The target was the cold-shock protein from Priestia.

Target sequence: MLESKTGTVKYFDAEKGFGLISPDNGCEDLFVYFSSIRNANSLKVGQKVSYVEYMGQKEPQAEYVVIL

Starting binder sequence: SILELELEKLVKRALSEVEEEFKEVERVAKKIGIETPESAVSLRNQFRGFVKYILESKLSAEDKIDKIDQQFRAAVRELKDIRREYEAKLRALQ

In silico complex, binder last:
């Protein structure tokens, strides 16, 4: 069972379909893709989110992103 | 190069398949009598914008393939989930 974490949206570009989440635990920023957002179609800077951390191909990603 | 040709084939397939899945959502919404779900419109549009951004980037062909393939598969899956949700709504009306 995957553990969810929390963070804050650092930025999101709806035209490019991705952004960054700053984890509350102080670890490195995580990429977030348009396809990983659950309860919205986009994100805005400063939104508090929960997510599951996923080690993608070459960079860490946030999946199952839910705006809190 | 071989990777550039693979990238071109992937892009054509991905854009076509995502559009096909989007059109299936449109078709179901029309049968229900509602507008196409904003979630589906957003997914299709953001995927197309993502592909354009990646193709214009300085990433290697290999990295472009990996990123586009990942988001292509995710977009198709999400559009299929939306379609199935609305198909269930349509069945409830019948």
């Amino acid at each position: 069972m995957l553990e969810s974490k929390t963070g804050t949206v650092k930025y999101f570009d709806a035209e490019k379909g991705f952004g960054l989440i700053s984890p509350d635990n102080g670890c490195e920023d995580l990429f977030v893709y348009f396809s990983s957002i659950r309860n919205a179609n986009s994100l805005k800077v400063g939104q508090k989110v929960s997510y599951v951390e996923y080690m993608g191909q070459k960079e860490p990603q946030a999946e199952y992103v839910v705006i809190l | 190069s071989i990777l550039e040709l693979e990238l071109e084939k992937l892009v054509k397939r991905a854009l076509s398949e995502v559009e096909e899945e989007f059109k299936e959502v449109e078709r179901v919404a029309k049968k229900i009598g509602i507008e196409t779900p904003e979630s589906a419109v957003s997914l299709r549009n953001q995927f197309r914008g993502f592909v354009k951004y990646i193709l214009e980037s300085k990433l290697s062909a290999e990295d472009k393939i990996d990123k586009i393939d990942q988001q292509f598969r995710a977009a198709v899956r999400e559009l299929k989930d939306i379609r199935r949700e609305y198909e269930a709504k349509l069945r409830a009306l019948q």

All structures and binding effects described here were predicted by computation, not measured.

## Trial 1: Position 50

With the binder swap F to D at position 50, predicted binding was far worse than for the starting design. F50, on helix 2, had rested against the target's Y33 and F34, and the variant could not be placed reliably. Aspartate probably failed because it took away a large nonpolar surface and put a charge beside two aromatic rings.

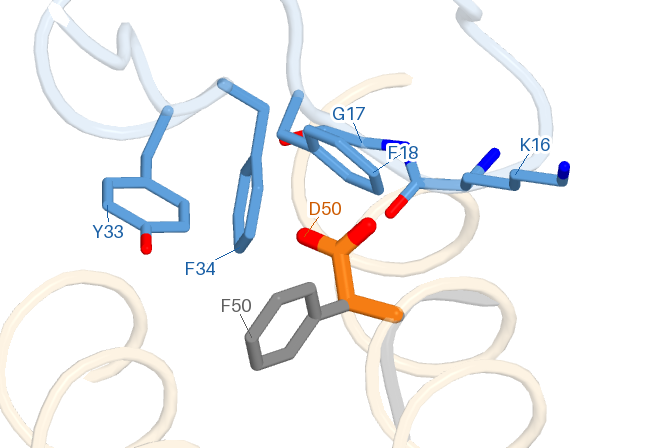
F to D at position 50, overlaid on the earlier pose, with the old side chain gray, the new one orange and target residues including Y33 and F34 blue. Each close-up shows one of several predicted models, with close polar atoms joined by dashes; the text goes by what most predictions agree on, which may be fewer bonds.

## Trial 2: Position 27

Swapping R to K at position 27 barely moved predicted binding, so the starting design remained the current lead. Neither side chain made lasting contact with the target from this spot on helix 1.

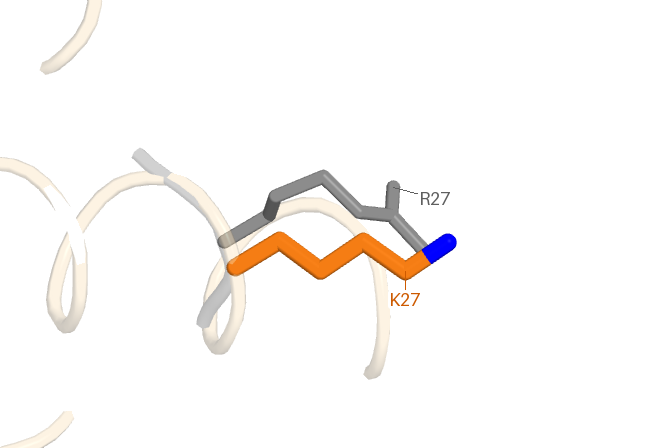
R to K at position 27, with no target residue near enough to draw.

## Trial 3: Position 46

The computed outcome for Q to R at position 46, against the current lead, was a large loss. From helix 2, Q46 had touched the target's F34 and hydrogen-bonded to the backbone of its N41. The variant had no dependable pose, perhaps because the longer, charged arginine could not reproduce that geometry.

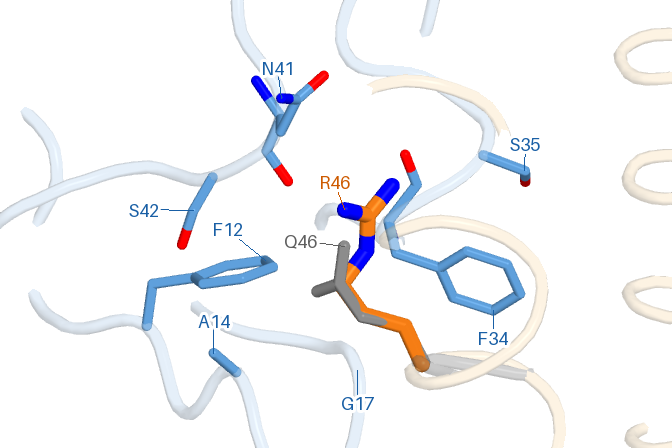
Q to R at position 46, overlaid on the earlier pose near target A14, F34 and N41.

## Trial 4: Position 53

For Y to F at position 53, the modelled interface bound about as well as the current lead's. Both rings lay against the target's K16 and F18 from helix 2, suggesting that the hydroxyl added little. The swap was not kept.

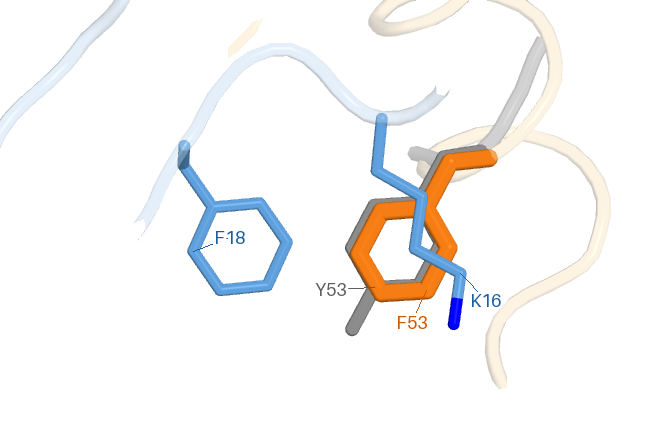
Y to F at position 53, beside target K16 and F18.

## Trial 5: Position 53

Swapping Y to L at position 53 severely impaired predicted binding. Tyrosine's packing against target K16 and F18 gave way to an uncertain placement. Since phenylalanine had been tolerated, the site likely needed the reach and flat face of a ring, which leucine lacks.

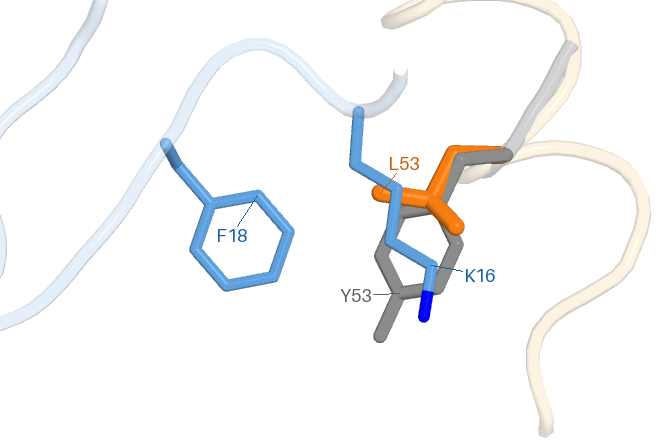
Y to L at position 53, overlaid on the earlier pose beside target K16 and F18.

## Trial 6: Position 67

The predicted result of K to T at position 67 was a loss relative to the current lead. K67, on helix 3, had formed a salt bridge with the target's E59, and the variant did not dock convincingly. The short, branched threonine may have been unable to reach that part of the target.

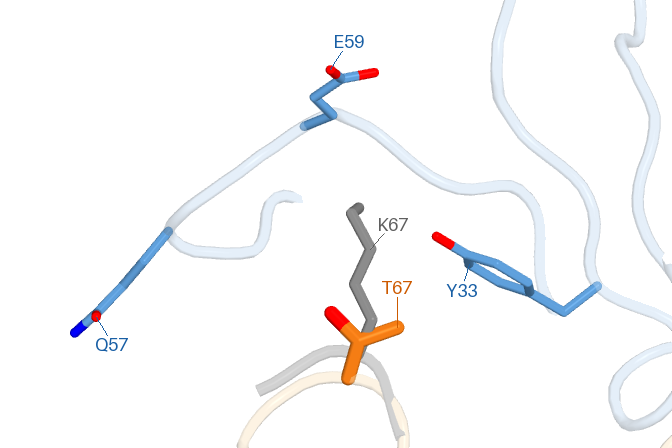
K to T at position 67, near target Y33, Q57 and E59.

## Trial 7: Position 74

With A to H at position 74, the design was predicted to bind far worse. A74, on helix 3, had only grazed the target's S35, yet histidine left no reliable binding arrangement. There was probably too little room for a ring.

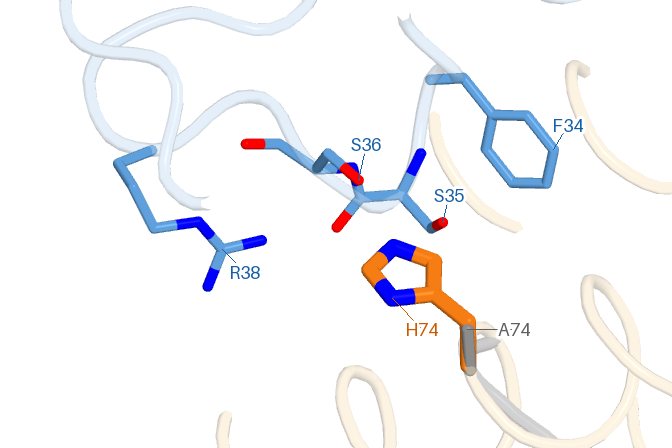
A to H at position 74, overlaid on the earlier pose near target F34, S35 and R38.

## Trial 8: Position 46

Swapping Q to I at position 46 sharply weakened computed binding. Isoleucine's side chain could not replace glutamine's hydrogen bond to the target's N41 backbone, and no clear pose emerged. Together with the arginine result, this suggested a need for both glutamine's shape and its amide.

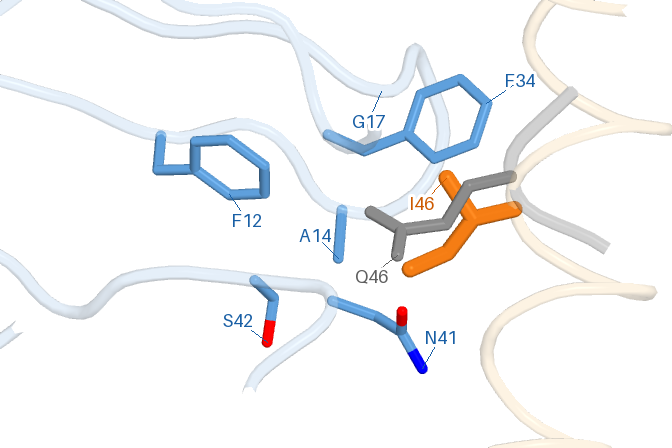
Q to I at position 46, near target A14, F34 and N41.

## Trial 9: Position 43

The modelled outcome for L to R at position 43 was a heavy loss. L43, on helix 2, had packed against the target's F34, whereas the variant's placement was uncertain. A charged group was presumably a poor partner for that nonpolar ring.

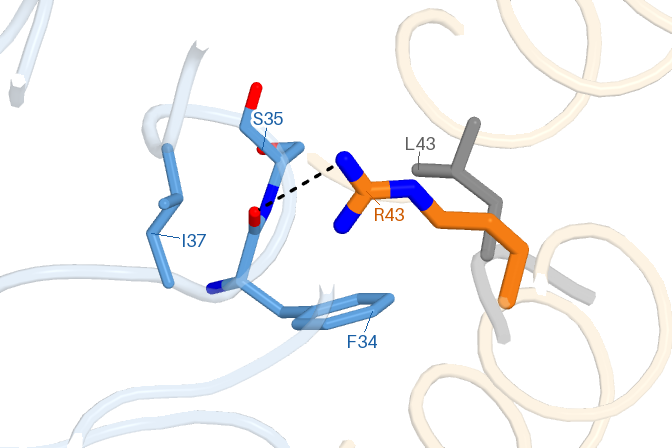
L to R at position 43, near target F34, S35 and I37.

## Trial 10: Position 50

For F to N at position 50, predicted binding fell far below the current lead's. No trustworthy pose remained once the ring against target Y33 and F34 was gone. Asparagine is neutral, so lost packing seemed a better explanation than charge for both results at this position.

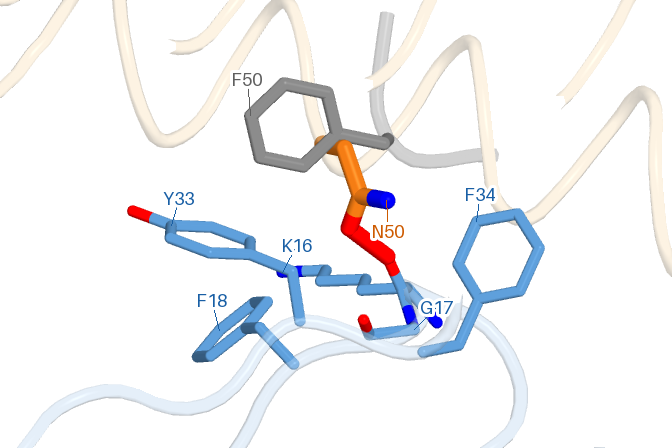
F to N at position 50, near target F18, Y33 and F34.

## Trial 11: Position 71

Swapping Q to T at position 71 badly hurt predicted binding. From helix 3, Q71 had lain against the target's Y33 and F34 and hydrogen-bonded to its S35. The variant found no settled position, probably because threonine, although polar, was too short for those jobs.

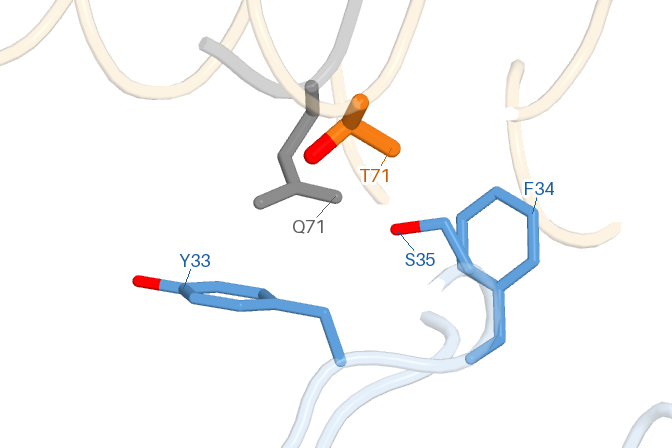
Q to T at position 71, beside target Y33, F34 and S35.

## Trial 12: Position 43

The computed result of L to P at position 43 was a large loss. The leucine that had met target F34 was gone, and the complex could not be modelled with confidence. Proline lacks a backbone NH and may also have distorted helix 2.

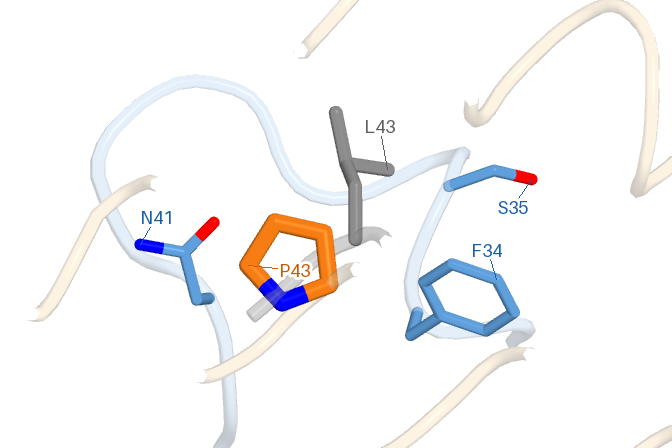
L to P at position 43, near target F34, S35 and N41.

## Trial 13: Position 75

With A to F at position 75, the interface was expected to bind far worse. A75, on helix 3, had just brushed the target's F34, and the variant gave no credible pose. The added ring likely crowded a target residue already surrounded by binder side chains.

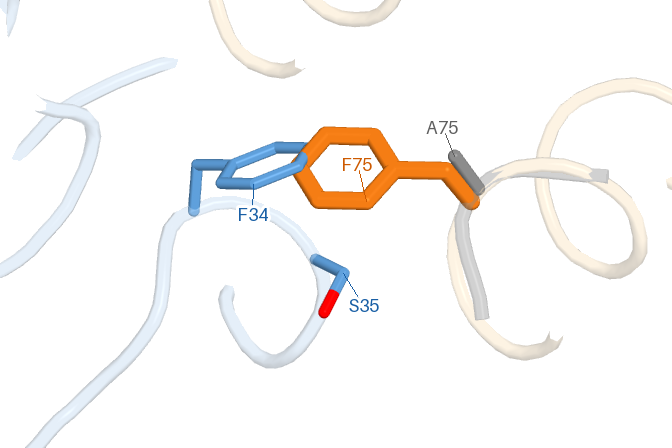
A to F at position 75, overlaid on the earlier pose beside target F34 and S35.

## Trial 14: Position 8

Swapping E to K at position 8 left predicted binding about the same, and the starting design stayed the current lead. Neither residue steadily engaged the target from helix 1, which probably explained why reversing the charge mattered so little.

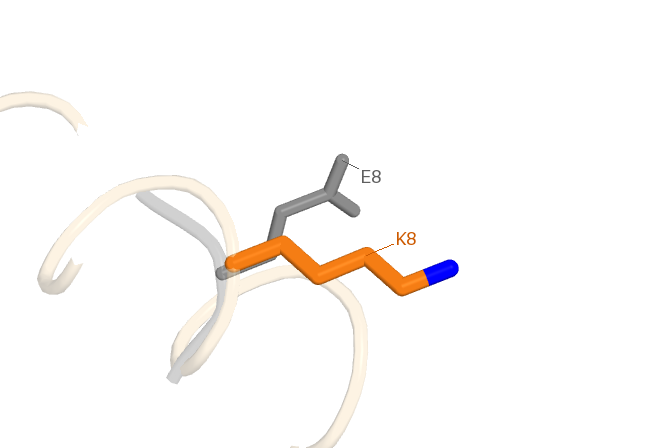
E to K at position 8, with no target residue close enough to show.

## Trial 15: Position 66

The predicted outcome for D to Y at position 66 was a gain. D66, on helix 3, had scarcely reached the target's Q57. Tyrosine packed along the target's loop residues Q57 and K58 and hydrogen-bonded to the Q57 backbone, so its greater reach apparently extended the interface. This variant became the current lead.

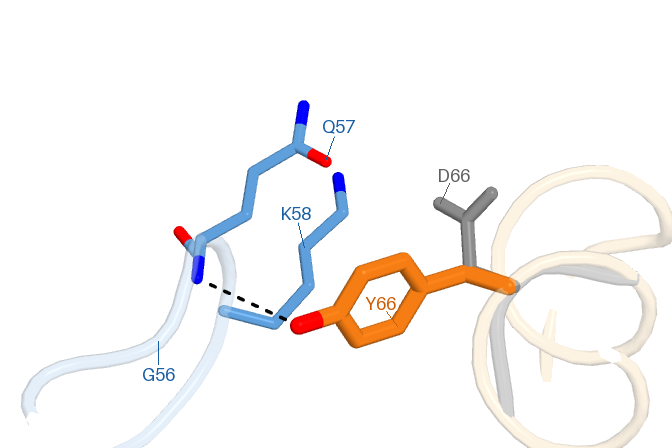
D to Y at position 66, beside target G56, Q57 and K58.

## Trial 16: Position 67

With K to F at position 67, modelled binding was far better than for the current lead. The salt bridge to target E59 gave way to ring packing against the same residue. Elsewhere, binder F50 gained contact with target K16 and F18, and binder D63 gained packing against target K58, while binder S42 lost its hydrogen bond to the target's N41 backbone.

The salt bridge was evidently dispensable in this design. Given threonine's earlier loss, the position may have needed a side chain large enough to meet the target, with the ring seating the binder more snugly. The swap was carried forward alongside Y66.

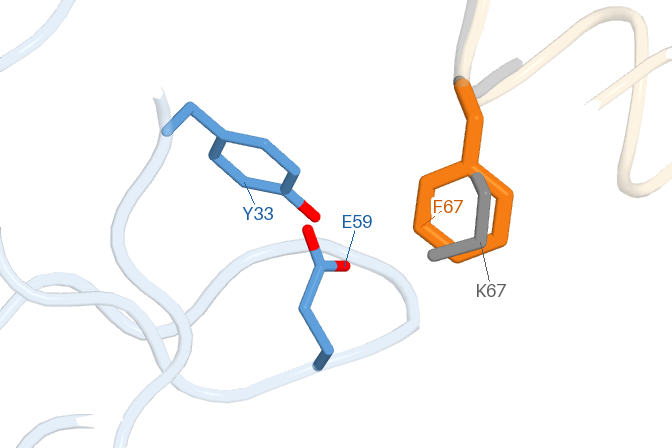
K to F at position 67, near target Y33 and E59.

## Trial 17: Position 66

Swapping Y to D at position 66 greatly reduced predicted binding. In the current lead, Y66 had packed along target Q57, K58 and E59, with hydrogen bonds to the Q57 backbone and to E59. Aspartate contacted only target K58, forming a salt bridge, and binder D63 lost its packing there. The new charge pair apparently could not replace tyrosine's broader contacts, and Y66 stayed.

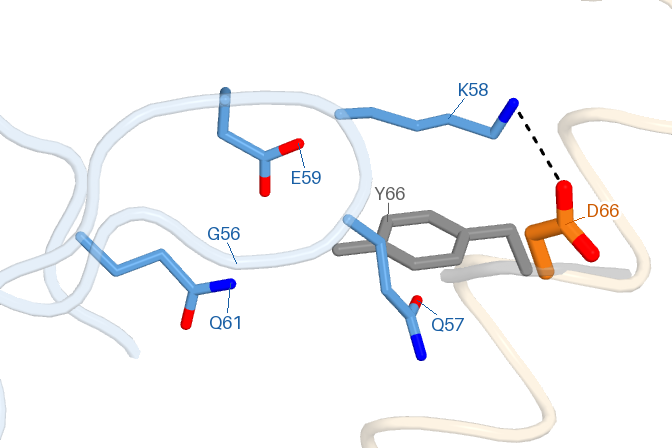
Y to D at position 66, near target Q57, K58 and E59.

## What the predictions favored

The best design combined D to Y at position 66 with K to F at position 67. It had a confidently modelled interface and was predicted to bind far better than the start.

Final binder sequence: SILELELEKLVKRALSEVEEEFKEVERVAKKIGIETPESAVSLRNQFRGFVKYILESKLSAEDKIYFIDQQFRAAVRELKDIRREYEAKLRALQ

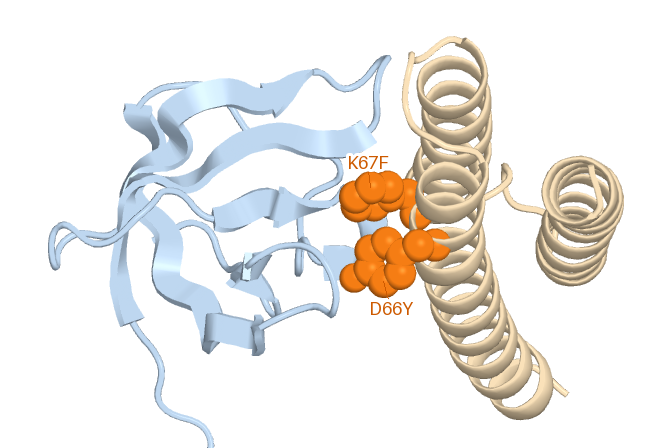
The final complex, with the target pale blue, the binder pale orange and the changed side chains, Y66 and F67, as orange spheres.

The predictions favored nonpolar packing around the target's F18, Y33 and F34, supplied by the binder's L43, F50 and a Y or F at position 53. They also favored glutamine at binder positions 46 and 71, where it combined packing with hydrogen bonds. Against the target's Q57 to E59 loop, aromatic Y66 and F67 were preferred to the original charged residues.

Binder F47 also touched target F34, binder S42 touched target N41, and binder D63 and E78 formed salt bridges with target K58 and R38, respectively, but these positions went untested. The two helix 1 swaps made little predicted difference.

On the binder, the predictions argued against charge or proline at position 43, arginine or isoleucine at 46, small polar residues at 50, leucine at 53, aspartate at 66, threonine at 67 or 71, and bulky rings in place of the alanines at 74 and 75.